Nanobody substitutions at the surface of an archaeal PadR regulator

Target, a PadR family transcriptional regulator from Archaea: MRGLLGFLILFLLSKKPMHGQEIADELAKRRGDKPSPGTIYPALKSLKYAGFLREEEKVGKTITYSLTPRGMKAFHIAKRRFTRTFLGVLS

Starting nanobody (VHH): QVQLQESGGGLVQPGGSLRLSCAASGSIAGYDIVGWYRQAPGKQREPVAISLSGLVQLYAEPVKGRFTISRDNAQNKVYLQMNSLKPEDTAVYYCWLMKDDGSPGSWGQGTQVTVSS

Co-folded model of the target and the binder:
Amino acid sequence: MRGLLGFLILFLLSKKPMHGQEIADELAKRRGDKPSPGTIYPALKSLKYAGFLREEEKVGKTITYSLTPRGMKAFHIAKRRFTRTFLGVLS
Amino acid sequence: QVQLQESGGGLVQPGGSLRLSCAASGSIAGYDIVGWYRQAPGKQREPVAISLSGLVQLYAEPVKGRFTISRDNAQNKVYLQMNSLKPEDTAVYYCWLMKDDGSPGSWGQGTQVTVSS
């Protein structure tokens, strides 16, 4: 299941802007393990390079990320794809 | 591979509720994708509810609004709360866990749910 981490990051950012630590904490709360900085930050970089998110604000060393309009569209497309994959529906 | 055992099935009247439980033999923390499937007599096994990392829940249209999937990593359990049950929900229900790494998922042994007057 490639891209699940990327999809979950898009999901979280669809709710509100978040910094990387908040994203890691939310994933740990639900999954029972916390993605390492060596996992989460390359995923954030990849999504930023693809134009799906941007850095909104830097306070000290903390960077807040948000979805671009392209990122929001990608989230909805990815959600539809996961629905088709797991529920077998064409929607 | 973790071993899975469902429980909580049984006979219930239409409109009733059941809570299915799926107990895992070990930690489920590494299983990003959990789900419930069902198989009615003479039909193919079909997905009912899927949870993606505990953050995104997907439901088959016939059960939307009536069924709720949840997980408890501390107890290594997955649940399906089934409300407003209908005769069409009669099936063997299976839990299923999968890691996000391409490995085959693990299936439970199934529990019978029968909704009848």
């Amino acid at each position: 299941m490639r891209g699940l981490l990327g999809f979950l990051i898009l999901f979280l950012l669809s709710k509100k802007p978040m910094h990387g630590q908040e994203i890691a904490d939310e994933l740990a709360k639900r999954r029972g393990d916390k993605p390492s900085p060596g996992t989460i930050y390359p995923a954030l970089k990849s999504l930023k390079y693809a134009g799906f998110l941007r850095e909104e604000e830097k306070v000290g060393k903390t960077i807040t990320y948000s979805l671009t309009p392209r990122g929001m569209k990608a989230f909805h497309i990815a959600k539809r794809r996961f629905t088709r994959t797991f529920l077998g529906v064409l929607s | 591979q973790v071993q899975l055992q469902e429980s909580g099935g049984g006979l219930v009247q239409p409109g009733g509720s059941l809570r299915l439980s799926c107990a895992a033999s070990g930690s489920i923390a590494g299983y990003d994708i959990v789900g419930w499937y069902r198989q009615a007599p003479g039909k193919q096994r079909e997905p009912v509810a899927i949870s993606l990392s505990g953050l995104v829940q997907l439901y088959a249209e016939p059960v939307k609004g009536r069924f709720t999937i949840s997980r408890d990593n501390a107890q290594n359990k997955v649940y399906l709360q089934m409300n407003s049950l209908k005769p069409e929900d009669t099936a063997v229900y299976y839990c299923w866990l999968m890691k996000d790494d391409g490995s085959p998922g693990s299936w439970g042994q199934g529990t019978q749910v029968t909704v009848s007057s």

The site was a hydrophobic, largely helical surface formed by the target's Leu4, Phe7, Leu8, Phe11, Phe82, Phe86 and Leu87, bordered by Met1, Arg30 and Arg31. The nanobody met it with all three CDRs and some framework. Residues are numbered sequentially along each chain, without an antibody numbering scheme. All structures and effects on binding described here were computed, and none was measured. Each trial altered the nanobody and was compared with the parent sequence, the best design up to that point.

1. Ile50Trp replaced a CDR2 side chain that rested against the target's Phe86. The variant ranked lower and was not kept. It could not be placed reliably on the target, so the idea that the indole was too bulky is only a guess.

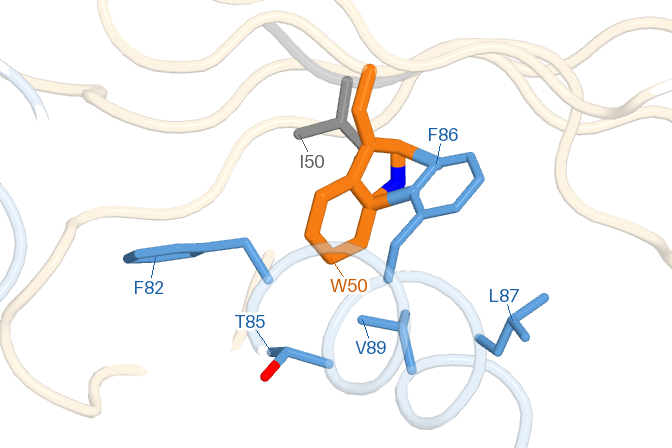
Ile50Trp near the target's Phe86 and Leu87, with the old side chain gray, the new one orange and target residues blue. Here and below, any dashes link polar atoms that lie close in one sampled model; only those that persist from model to model count as bonds in the text.

2. Met98Lys changed a CDR3 residue that only grazed the target's Met1. It was predicted to stabilize the complex and became the parent sequence. Lys98 had no persistent partner on the target, and the nanobody's Ile33 and Asp100 lost their packing against Met1, so the contacts do not explain the gain.

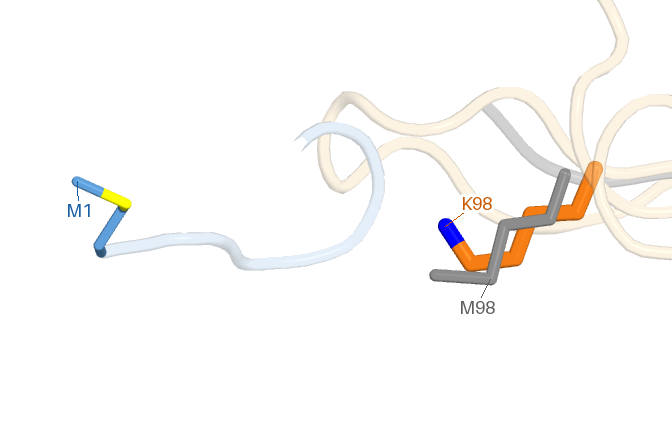
Met98Lys beside the target's Met1.

3. Ile50Pro and Val56Ile were made together in CDR2, where Ile50 touched the target's Phe86 and Val56 its Phe7 and Phe11. The pair came out far behind in the prediction, with no dependable binding geometry. Proline lacks a backbone NH and could have disturbed the strand, but the two effects cannot be separated.

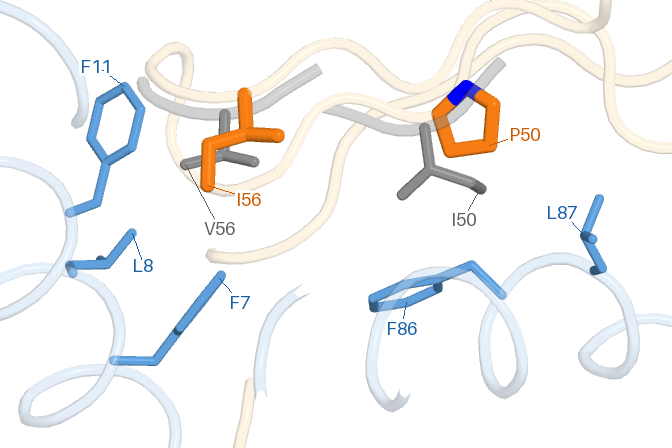
Ile50Pro and Val56Ile with the target's Phe7, Phe11, Phe86 and Leu87.

4. Ser53Lys and Leu58Arg altered two CDR2 residues, the first lying against the target's Leu8 and Arg31, the second against its Phe82 and Leu87. This variant ranked far lower, and its placement was uncertain. Positive charge beside an arginine or within a hydrophobic patch could be costly, though neither substitution was tested alone.

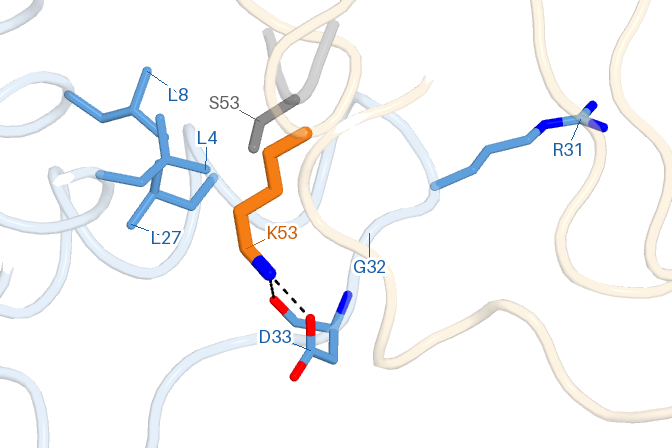
Ser53Lys near the target's Leu8, Leu27 and Arg31.

5. Leu52Val shortened a CDR2 side chain that reached the target's Leu4, Phe7, Phe82 and Phe86. It was predicted to destabilize the complex severely. No trustworthy model of the complex emerged, but a shorter, β-branched residue plausibly could not span this hydrophobic cluster.

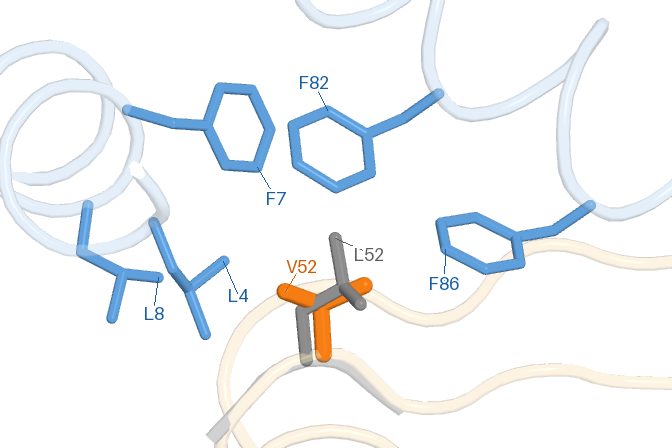
Leu52Val among the target's Leu4, Phe7, Phe82 and Phe86.

6. Ile50Leu moved the branch point of the side chain next to the target's Phe86. The design ranked lower, again without a well-defined position on the target. Since the two residues are isomers, shape or backbone preference probably mattered here, beyond hydrophobicity alone.

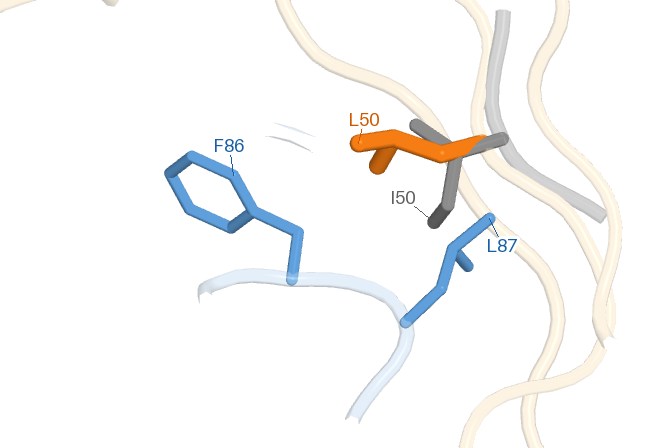
Ile50Leu next to the target's Phe86 and Leu87.

7. Asp32Ile replaced a CDR1 residue that touched the target's Leu4 and formed a salt bridge with its Arg31. The variant came out behind in the prediction. Ile32 still contacted both residues but could not pair with the arginine's charge, which likely accounts for the loss.

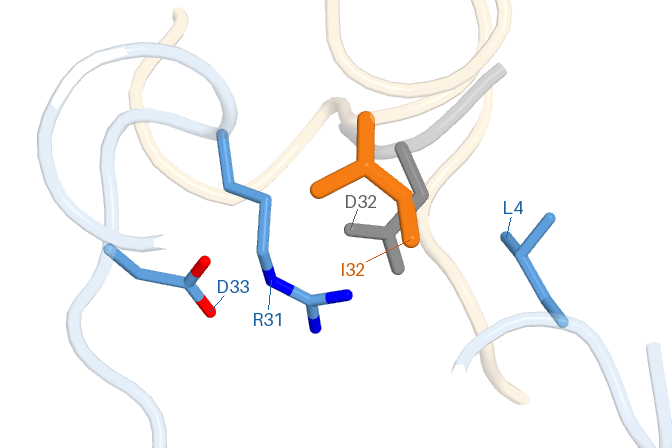
Asp32Ile with the target's Leu4, Arg31 and Asp33.

8. Asp32Phe and Asp100Leu exchanged two acidic residues for hydrophobic ones. In this parent sequence both touched the target's Leu4, with Asp32 salt-bridged to its Arg31 and Asp100, in CDR3, to its Arg2. The double substitution ranked far lower and gave no reliable docking arrangement. Losing both ion pairs is a reasonable explanation, although each one's share is unknown.

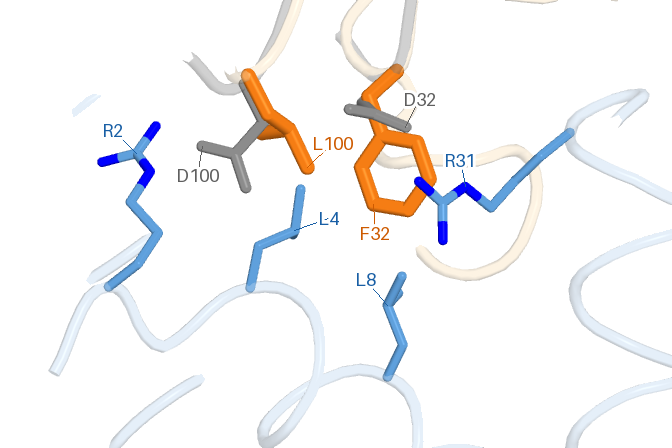
Asp32Phe and Asp100Leu laid onto the earlier design's pose, near the target's Arg2, Leu4 and Arg31.

9. Val56Phe enlarged the CDR2 residue facing the target's Phe7 and Phe11. It came out ahead in the prediction and was carried forward. Phe56 kept both partners and also reached the target's Lys79, suggesting that the ring filled space valine had left open. Nearby, the nanobody's Leu58 traded the target's Phe82 for Thr83 and Phe86.

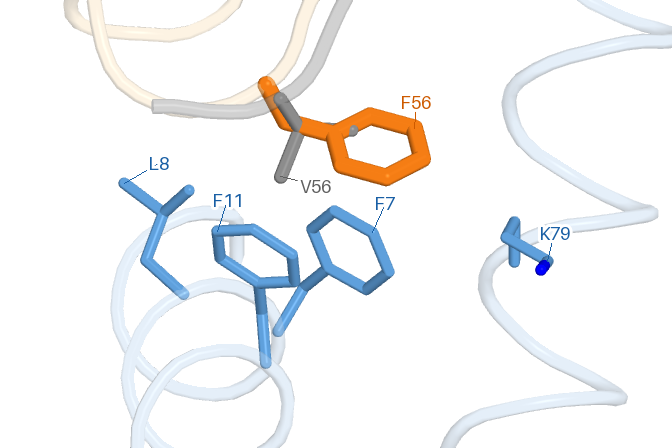
Val56Phe with the target's Phe7, Phe11 and Lys79.

10. Ile50Phe placed a benzene ring where isoleucine had touched the target's Phe86. The variant ranked higher and became the parent sequence. Phe50 contacted the target's Leu87 as well as Phe86, so a flat ring of moderate size may fit where leucine and tryptophan did not. Those two had, however, been tried on earlier parents.

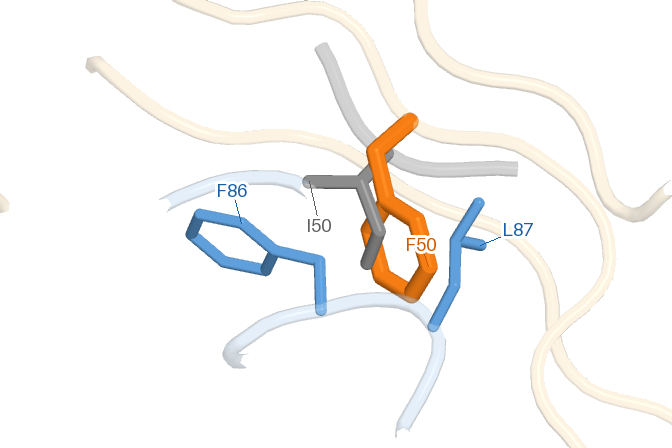
Ile50Phe against the target's Phe86 and Leu87.

11. Leu52Val was next made in this parent sequence, where Leu52 still contacted the target's Leu4, Phe7, Phe82 and Phe86. The design fell far behind in the prediction. Of those partners Val52 retained only Phe82, and the nanobody's Phe56 lost the target's Lys79. This supports the view that leucine's reach ties the two sides of the patch together.

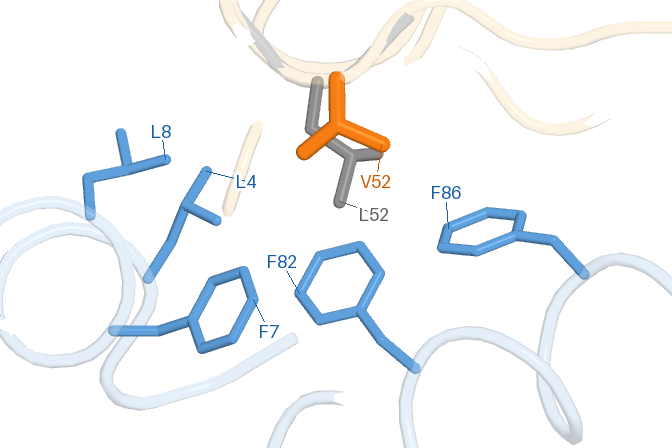
Leu52Val amid the target's Leu4, Phe7, Leu8, Phe82 and Phe86.

12. Gly30Ser added a small polar side chain at a CDR1 position with no lasting contact to the target. The ranking was essentially unchanged, and the parent sequence stayed. Ser30 found no steady partner either, as expected of a position outside the interface.

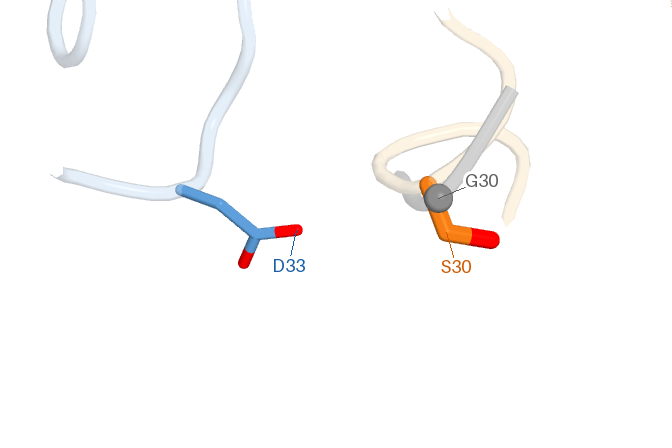
Gly30Ser near the target's Asp33.

13. Phe56Leu put an aliphatic side chain in place of the ring lying against the target's Phe7, Phe11 and Lys79. It was predicted to destabilize the complex. Leu56 kept Phe7 and Lys79 but lost Phe11, while the nanobody's Leu52 lost its contact with Phe7. An aromatic ring apparently covered this surface better than leucine or valine.

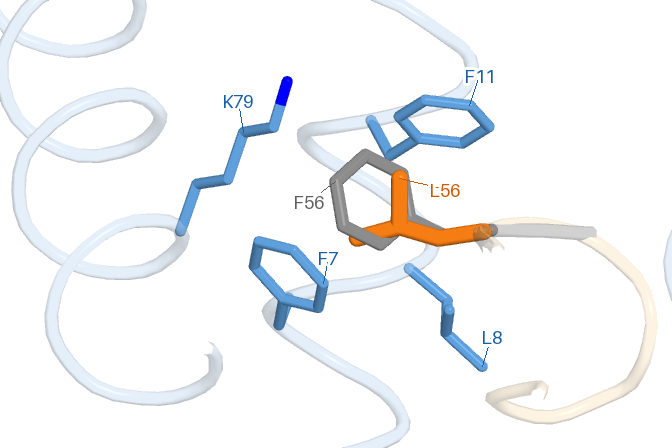
Phe56Leu with the target's Phe7, Phe11 and Lys79.

14. Gly54Val introduced a side chain at a CDR2 position that just brushed the target's Arg30. The variant ranked lower. Val54 did lie against Arg30, but the nanobody's Leu52, Ser53 and Leu55 lost the target's Phe7, Arg31 and Leu27, respectively. The loop may have needed glycine's small size or backbone freedom to seat those neighbors.

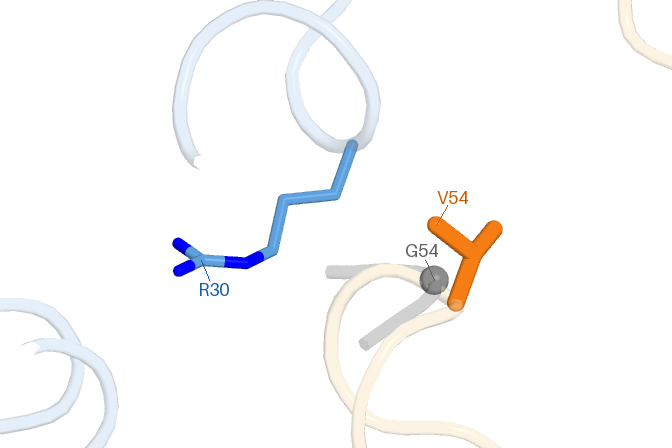
Gly54Val beside the target's Arg30.

15. Leu58Phe enlarged a CDR2 residue that contacted the target's Thr83, Phe86 and Leu87. A large destabilization of the complex was predicted. Phe58 lost Leu87, as did the nanobody's Phe50, and its Ile33 and Leu52 lost the target's Phe86. The nanobody's Tyr37 gained contacts with the target's Phe86 and Val89, which suggests that the ring shifted the interface into a poorer fit.

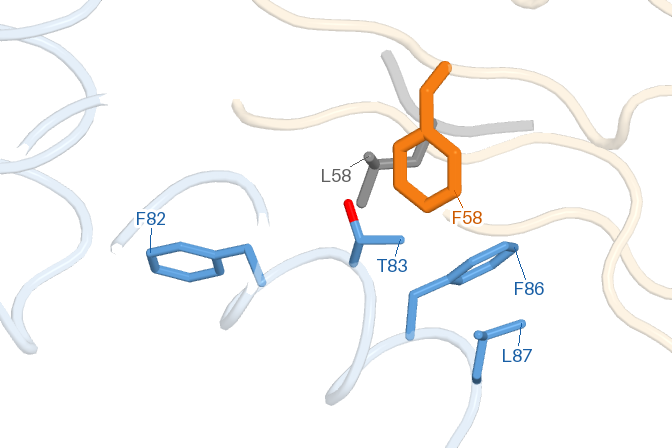
Leu58Phe with the target's Phe82, Thr83, Phe86 and Leu87.

16. Phe56Tyr and Asp100Asn were combined. Phe56 had contacted the target's Phe7, Phe11 and Lys79, and Asp100 now lay against its Met1 and Leu4 without a salt bridge. The pair ranked higher and became the parent sequence. Tyr56 preserved the ring's contacts, while Asn100 kept its predecessor's and added a hydrogen bond to the Met1 backbone. A neutral amide may suit that spot, but neither substitution can be credited alone.

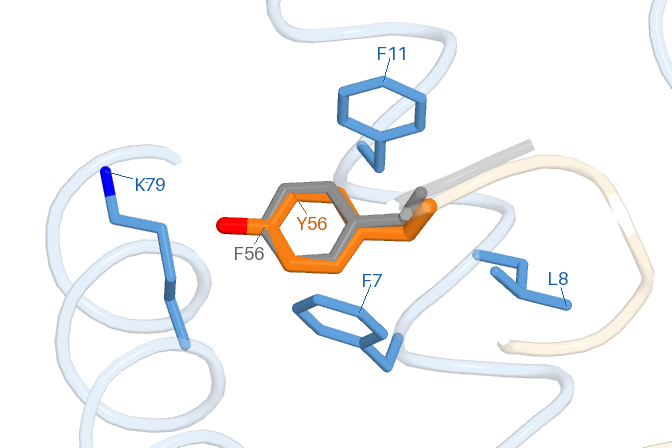
Phe56Tyr against the target's Phe7, Phe11 and Lys79.

17. Leu55Ile changed the branching of a CDR2 residue touching the target's Leu8, Leu27 and Arg30. It came out about level in the prediction and was not adopted. Ile55 kept those partners and added the target's Phe11 and Leu12. The position seemed to accept either isomer, and the extra contacts brought no evident benefit.

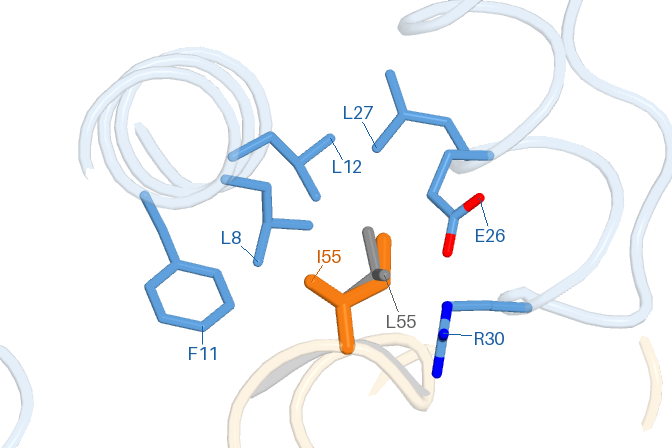
Leu55Ile among the target's Leu8, Phe11, Leu12, Leu27 and Arg30.

The best design was that of trial 16, carrying Ile50Phe, Val56Tyr, Met98Lys and Asp100Asn relative to the start. It ranked far higher than the starting nanobody, although confidence in its predicted interface was only moderate.

Final nanobody: QVQLQESGGGLVQPGGSLRLSCAASGSIAGYDIVGWYRQAPGKQREPVAFSLSGLYQLYAEPVKGRFTISRDNAQNKVYLQMNSLKPEDTAVYYCWLKKNDGSPGSWGQGTQVTVSS

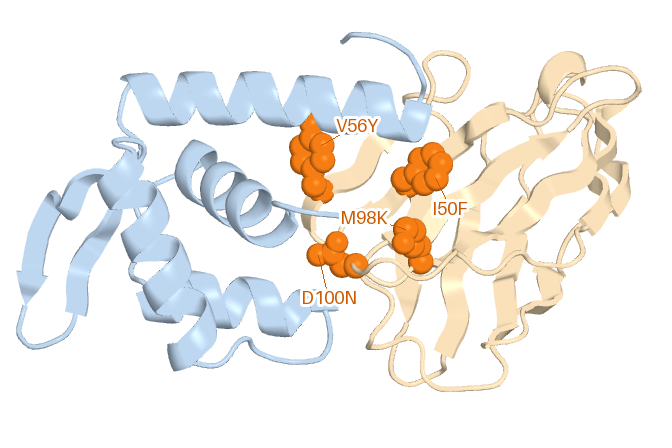
The whole final complex, with the target pale blue, the nanobody pale orange and side chains that differ from the start as orange spheres.

For this target, the predictions favored a closely fitted hydrophobic CDR2. They favored leucine at nanobody position 52, spanning the target's Leu4, Phe7, Phe82 and Phe86, phenylalanine at 50 over its Phe86 and Leu87, and an aromatic ring at 56 against its Phe7, Phe11 and Lys79. Leucine suited position 58, and either leucine or isoleucine suited 55. The nanobody's Ile33, Pro47 and Trp96 also surrounded the target's Phe86 but were never varied.

At the rim, the predictions favored Asp32 paired with the target's Arg31, and Lys98 for reasons that remained unclear. Asn100, next to the target's Met1, was supported only together with Tyr56. The changes to avoid, on these predictions, were shortening Leu52, putting valine at 54 or phenylalanine at 58, using leucine or tryptophan at 50, and making position 32 hydrophobic. Proline at 50 and positive charges at 53 and 58 also looked unfavorable, though they appeared only in double substitutions.